Minibinder variants against a Pseudomonadota N-acetyltransferase family protein

The target was an N-acetyltransferase family protein from Pseudomonadota, possibly a single domain of it: MGYAYAGPYRARPVYRWSVEDSIYVAPAAQRRGIGRALLDRLIVEAERGGFRQMIAIIGDSANVGSIELHRAAGFRLVGTFDNVGFKFGRWLDSVLMQRPLGTGATTAP

The starting binder was: SRRLVFILRVPEPEDEGRPPREVLREAIRRIRAAGKPAPSVEDFSEEEAEEFKRGGFATPPLRR

A model of the two together, with the target as the first chain:
Amino acid sequence: MGYAYAGPYRARPVYRWSVEDSIYVAPAAQRRGIGRALLDRLIVEAERGGFRQMIAIIGDSANVGSIELHRAAGFRLVGTFDNVGFKFGRWLDSVLMQRPLGTGATTAP
Amino acid sequence: SRRLVFILRVPEPEDEGRPPREVLREAIRRIRAAGKPAPSVEDFSEEEAEEFKRGGFATPPLRR
Repeated sequence: MGYAYAGPYRARPVYRWSVEDSIYVAPAAQRRGIGRALLDRLIVEAERGGFRQMIAIIGDSANVGSIELHRAAGFRLVGTFDNVGFKFGRWLDSVLMQRPLGTGATTAP
Repeated sequence: SRRLVFILRVPEPEDEGRPPREVLREAIRRIRAAGKPAPSVEDFSEEEAEEFKRGGFATPPLRR
């Protein structure tokens, strides 16, 4: 049980070739490859749609499963914004990862 | 204009009798609960909601 979603990275027209992904996998379905299959399919569909970059913003650096999922799909770690969110009584990091789609930046869109 | 992409990986037996828009609304609610932007369920046609429920690829209208 799960779904994948890609939406605008940012609203301004200059960013229209970049999308941000979201992956949901039910706890009972985790570690069964469902997240990887969803992310792989989302990448293919985003490439078919003509997008050139996919961004992942992972809600805390302790979420090793999501970080490894994206790394396996070809994302690189860009960096971490430390302590930018507050939830569950604690400060949370924002982990940023990125991968190119299609020809990436090697051709104009 | 931007296209939003949804996919339901595995249809659930308990979804069989549920209205397609209810299944899609639940997915949108979960995305928003995770702090991510998402279109409203009203941005999708009934056909798109049916496709999402069947595990197909749902794309909202371009004007959003």

All structures and binding outcomes here were computed, not measured.

The first variant put leucine in place of the binder's Phe6, which lay against the target's Tyr5, and aspartate in place of Ile7, which touched the target's Arg41 and paired backbones with its Ala4. This binder was predicted to engage the target less tightly than the starting design, which stayed the running best. No reliable pose emerged; a charge may have suited the paired strand poorly.

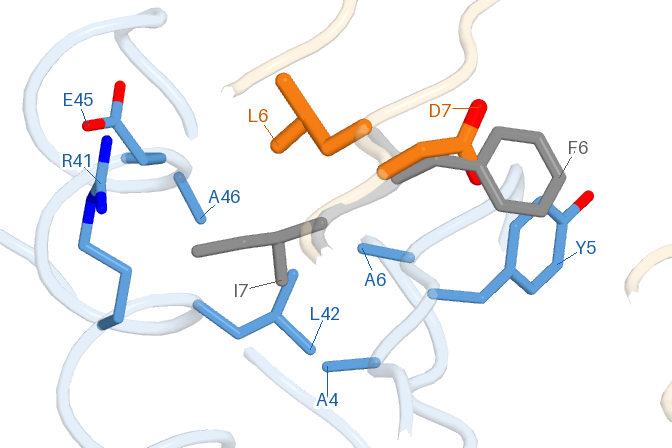
Leucine at 6 and aspartate at 7, overlaid on the earlier pose near the target's Ala4, Tyr5 and Arg41, with old side chains gray, new ones orange and target residues blue. Each close-up shows one of several predicted models, with close polar atoms joined by dashes; the discussion ignores those that don't recur across predictions.

Alanine went in place of Arg9, whose backbone hydrogen-bonded to the target's Gly2. The modelled complex appeared about as stable as the running best, and the edit was dropped. Ala9 only grazed Gly2, so the arginine probably contributed little.

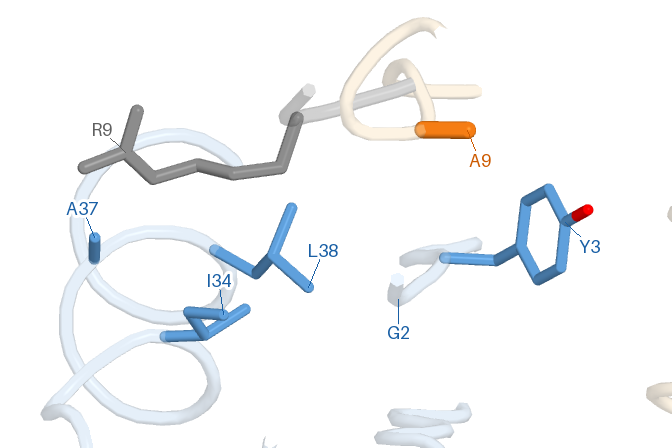
Alanine at 9 with the target's Gly2, Tyr3 and Leu38.

Next came valine in place of Ile7, the partner of the target's Ala4, and asparagine in place of Glu12, which touched the target's Met1. The variant roughly tied on predicted affinity and was not kept. Asn12 still met Met1, while Val7 hardly reached Ala4, a loss perhaps offset by the binder's Phe6 meeting the target's Phe51.

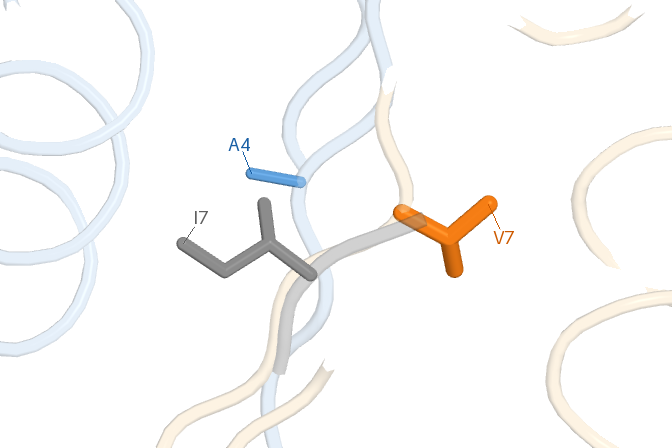
Valine at 7 and the target's Ala4, with the old binder overlaid on the new pose.

Another variant had leucine in place of Phe6, tryptophan in place of Arg9 and phenylalanine in place of Arg30. The old residues touched, respectively, the target's Tyr5, its Gly2, and its Tyr3 and Tyr24. Predicted recognition of the target was intact, and the running best stood. Trp9 lay against the target's Met1 and Tyr3, and Phe30 kept both tyrosine contacts but lost a hydrogen bond. Leu6 paired with the target's Ala6 and reached its Leu42, Glu45 and Ala46, suggesting that the strand had slid by one residue.

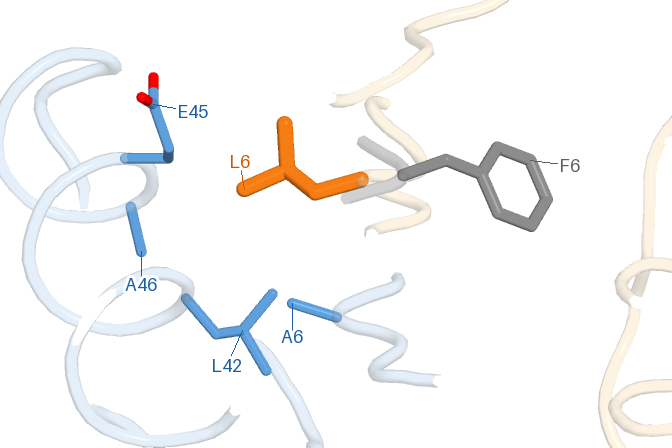
Leucine at 6 with the target's Ala6, Leu42, Glu45 and Ala46, with the old binder overlaid on the new pose.

Lysine went in place of Leu8, which only brushed the target's Gly2. This binder was predicted to engage about as tightly as the running best and was set aside. Its pose was too uncertain to explain the tie or to show that lysine fitted.

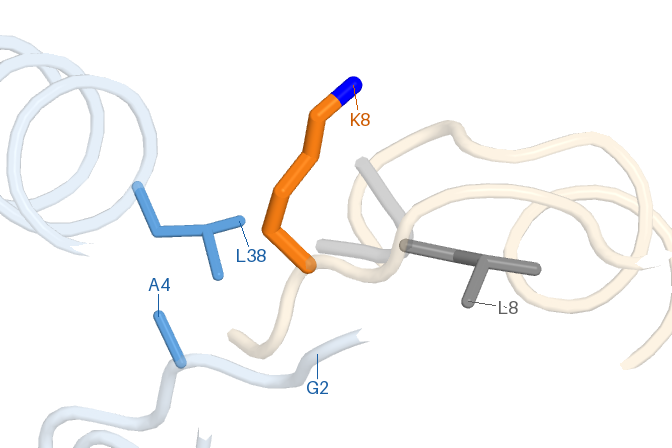
Lysine at 8 with the target's Gly2, Ala4 and Leu38.

Tyrosine in place of Arg2, which rested on the target's Pro8, came with glutamate in place of Pro39, which rested on the target's Tyr5. The modelled complex appeared less stable than the running best, and both edits were dropped. Without a dependable pose, the cause was unclear.

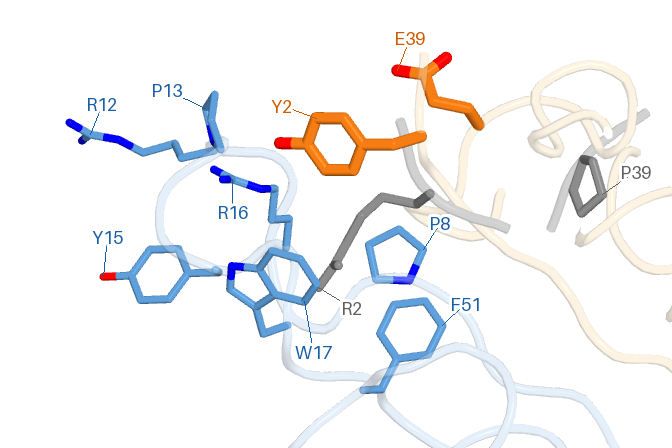
Tyrosine at 2 and glutamate at 39, with target residues including Pro8, Arg16 and Phe51.

Threonine went in place of Arg3, which skimmed the target's Phe51, and glutamine in place of Arg9, paired with the target's Gly2. Against the running best, the variant roughly tied on predicted affinity and was not kept. Thr3 met the target's Gly7 and Pro8 as the binder's Arg2 left Pro8, and Gln9 touched the target's Met1. Contacts seemed merely to have been traded.

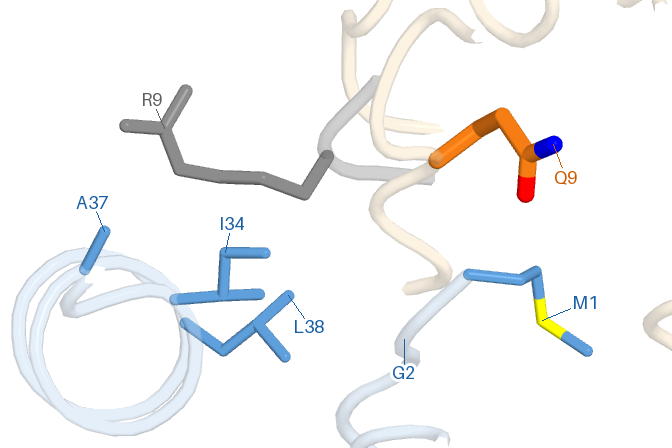
Glutamine at 9 with the target's Met1, Gly2 and Ile34.

Serine went in place of Leu4, which lay on the target's Gly7 and Pro8, and glutamate in place of Ala34, which had no steady contact. Predicted recognition was better, and this became the running best. Ser4 touched the target's Phe51, while Glu34 remained free. The binder's Phe6 now paired with the target's Ala6 and touched its Glu45, Ala46 and Phe51. That shifted strand may explain the gain, though neither edit was tested alone.

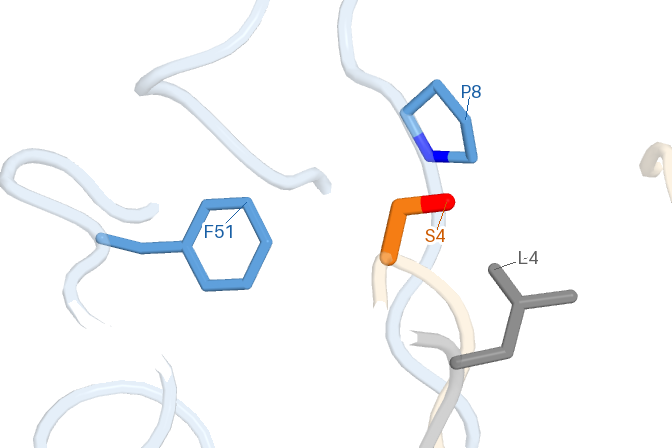
Serine at 4 with the target's Pro8 and Phe51, with the old binder overlaid on the new pose.

Aspartate in place of Pro19 came with valine in place of Ala38; neither old residue held a steady contact. The binder was predicted to engage about as tightly as the running best, which stayed. Asp19 remained free and Val38 just brushed the target's Tyr5. Changes elsewhere may have cancelled, as a hydrogen bond to the target's Ser22 passed from the binder's Lys36 to Glu34.

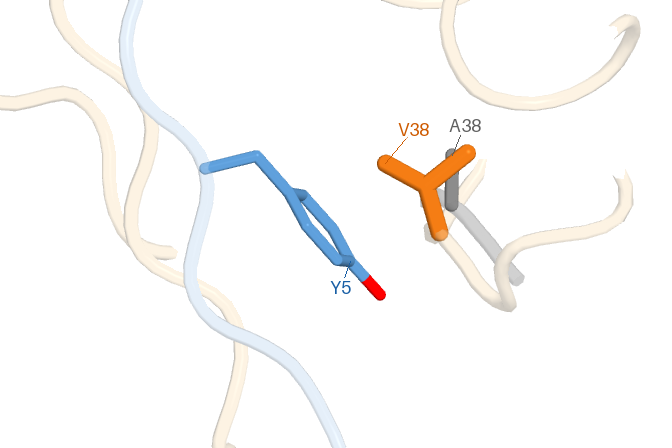
Valine at 38 with the target's Tyr5.

The next variant had arginine in place of Ser4, which touched the target's Phe51; tyrosine in place of Phe6, which sat among the target's Ala6, Glu45, Ala46 and Phe51; and methionine in place of Phe57, which lay on the target's Arg41 and Glu45. The modelled complex appeared more stable and became the running best. Arg4 made only glancing contacts, Tyr6 kept the backbone pairing, and Met57 added the target's Leu42. The binder's Arg3 and Leu62 reached the target's Pro8. Flexible methionine may have fitted the helix better, but no edit could be credited separately.

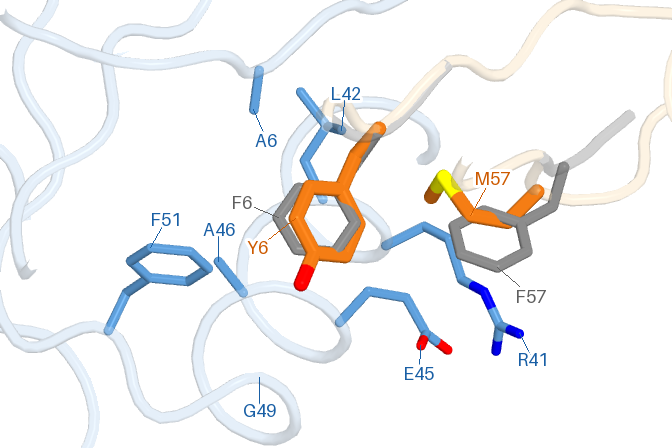
Tyrosine at 6 and methionine at 57 with the target's Ala6, Arg41, Leu42, Glu45 and Phe51.

Histidine went in place of Arg3, which touched the target's Pro8, and alanine in place of Arg9, now against the target's Tyr3. The variant lost on predicted affinity and was dropped. Both shorter side chains barely reached those partners. Reduced packing was a plausible cause, although alanine at 9 had been harmless before the strand shifted.

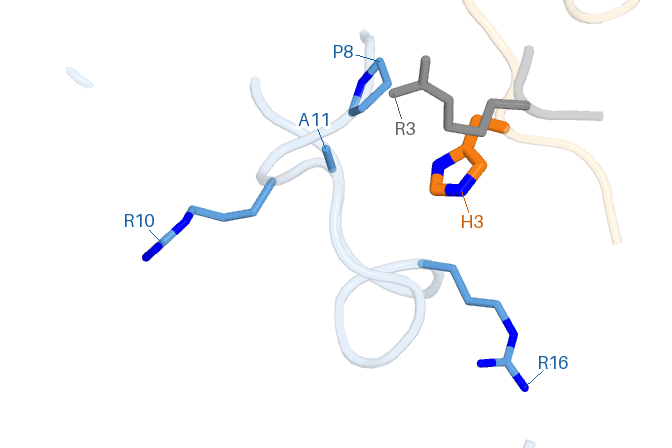
Histidine at 3 with the target's Pro8 and Ala11.

Lysine went in place of Arg9, alanine in place of Pro37 and phenylalanine in place of Leu62. The old residues met the target's Tyr3, Tyr5 and Pro8, respectively. Predicted recognition was intact, and the running best stood. Each replacement kept its partner, which probably explained the tie; the hydrogen bond from position 37 used the backbone and did not need proline.

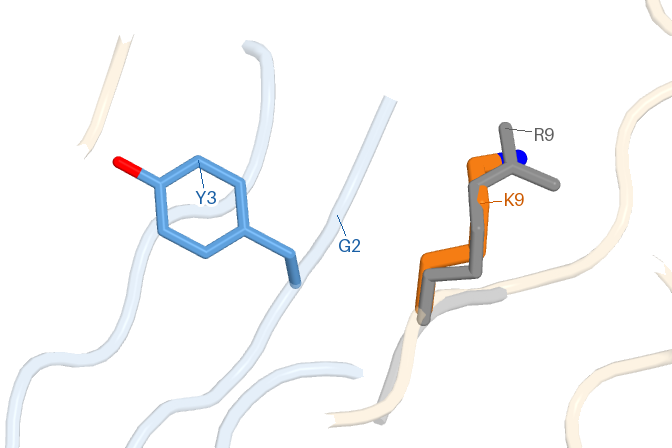
Lysine at 9 with the target's Gly2 and Tyr3.

Histidine in place of Tyr6 came with proline in place of Glu12 and glutamate in place of Pro37. Tyr6 had contacted the target's Ala6, Glu45 and Phe51, while Glu12 and Pro37 hydrogen-bonded to the target's Met1 and Tyr5, respectively. This binder was predicted to engage far less tightly than the running best and was discarded. No trustworthy pose was found. Polar histidine may have suited a largely nonpolar site poorly, but three anchoring positions had changed together.

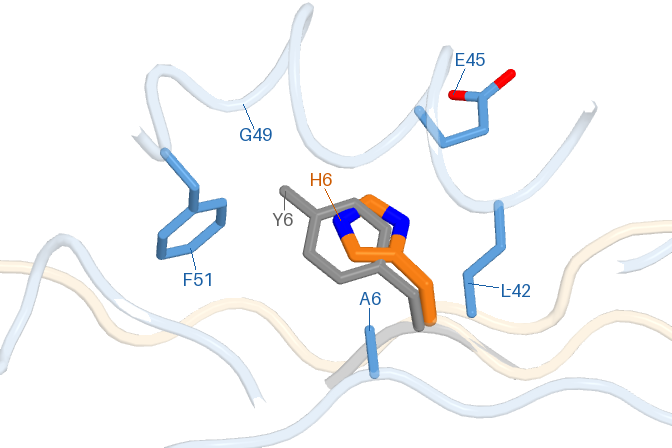
Histidine at 6 with the target's Ala6, Leu42, Glu45 and Phe51.

Arginine went in place of Lys36, which touched the target's Tyr5 and formed a salt bridge with its Glu20, and alanine in place of Met57, which covered the target's Arg41, Leu42 and Glu45. The modelled complex appeared less stable, and the edits were dropped. Arg36 kept the salt bridge and added hydrogen bonds to the target's Glu20 and Ser22, but Ala57 reached only Glu45. Lost helix packing may have outweighed the polar gains.

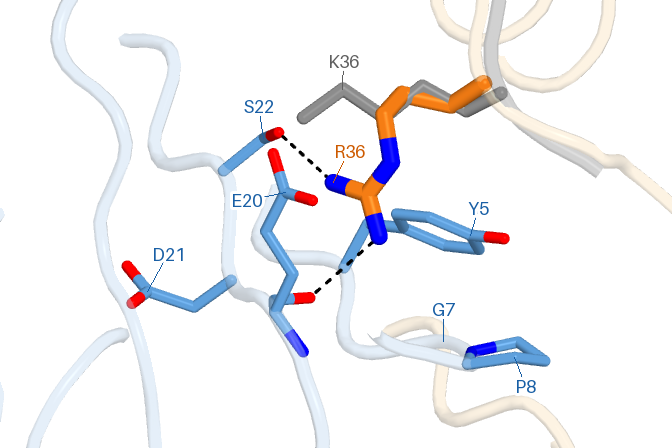
Arginine at 36 with the target's Tyr5, Glu20 and Ser22.

Phenylalanine went in place of Arg3, on the target's Pro8, and arginine in place of Pro37, hydrogen-bonded to the target's Tyr5. The variant lost on predicted affinity and was not kept. Both contacts survived, so they did not explain the loss.

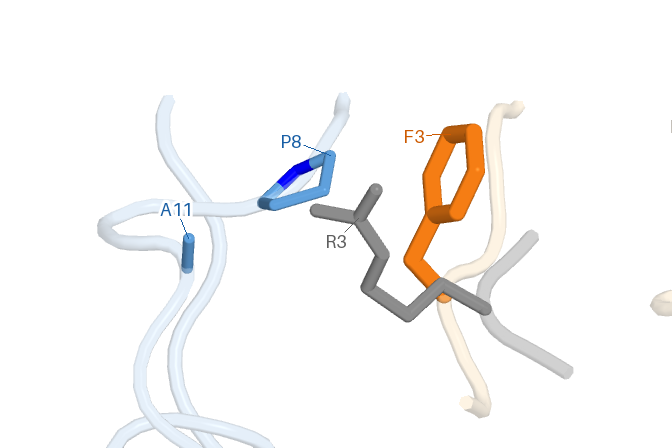
Phenylalanine at 3 with the target's Pro8 and Ala11.

Valine in place of Ala38, which had no steady contact, was then tried alone. Predicted recognition was better, and the variant became the running best. Val38 made no steady contact either. Any effect was presumably indirect, perhaps through stiffening the loop, and it had not shown in the earlier binder alongside aspartate at 19.

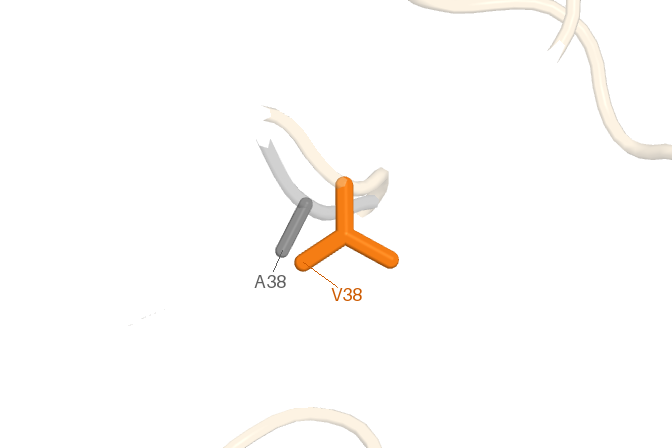
Valine at 38, with no target residue close enough to draw.

Alanine went in place of Gly55, which grazed the target's Arg41, and arginine in place of Pro61, which had no steady contact. This binder was predicted to engage more tightly and became the running best. Ala55 hydrogen-bonded to Arg41 through its backbone, while Arg61 stayed free. The binder's Ala27 and Glu34 met the target's Tyr3 and Tyr24, respectively, although Met57 left the target's Leu42. Alanine may have steadied its helix, but the edits were not separated.

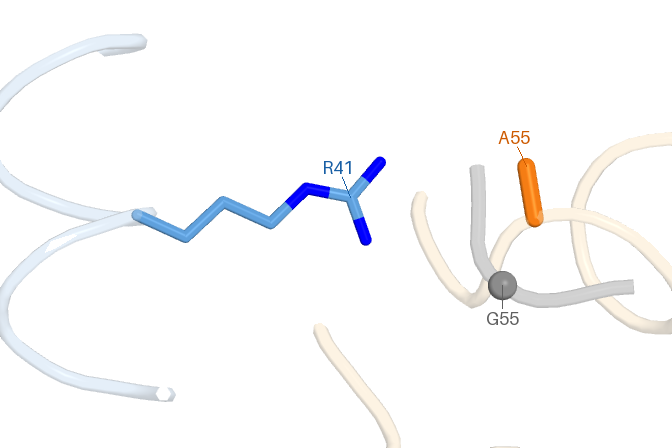
Alanine at 55 with the target's Arg41, with the old binder overlaid on the new pose.

That variant was the best overall, predicted to bind far better than the start and modelled with a confident interface. It carried Arg4, Tyr6, Glu34, Val38, Ala55, Met57 and Arg61: SRRRVYILRVPEPEDEGRPPREVLREAIRRIRAEGKPVPSVEDFSEEEAEEFKRAGMATPRLRR

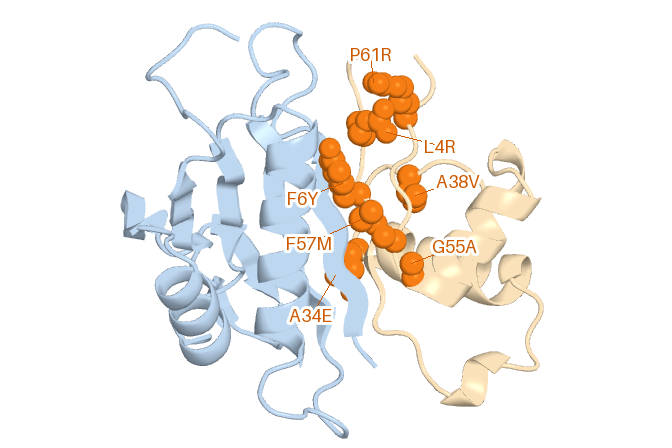
The final complex, with the target pale blue, the binder pale orange and the changed side chains as orange spheres.

Overall, the predictions favored a binder strand whose positions 6, 8 and 10 paired backbones with the target's Ala6, Ala4 and Gly2. Position 6 suited phenylalanine or tyrosine against the target's helix and Phe51, with nonpolar Leu8 and Val10 meeting the target's Leu42 and Leu38. Long side chains at 9 and 30 covered the target's Tyr3, while Ile31 and the backbone at 37 held its Tyr5. The models also favored a positive charge at 36 for the target's Glu20, a sizeable nonpolar side chain at 57, and alanine at 55 near the target's Arg41.

The predictions argued against aspartate at 7, histidine at 6, rings at 3, charges at 37 or 39, and alanine at 57, though each was tested only alongside other edits.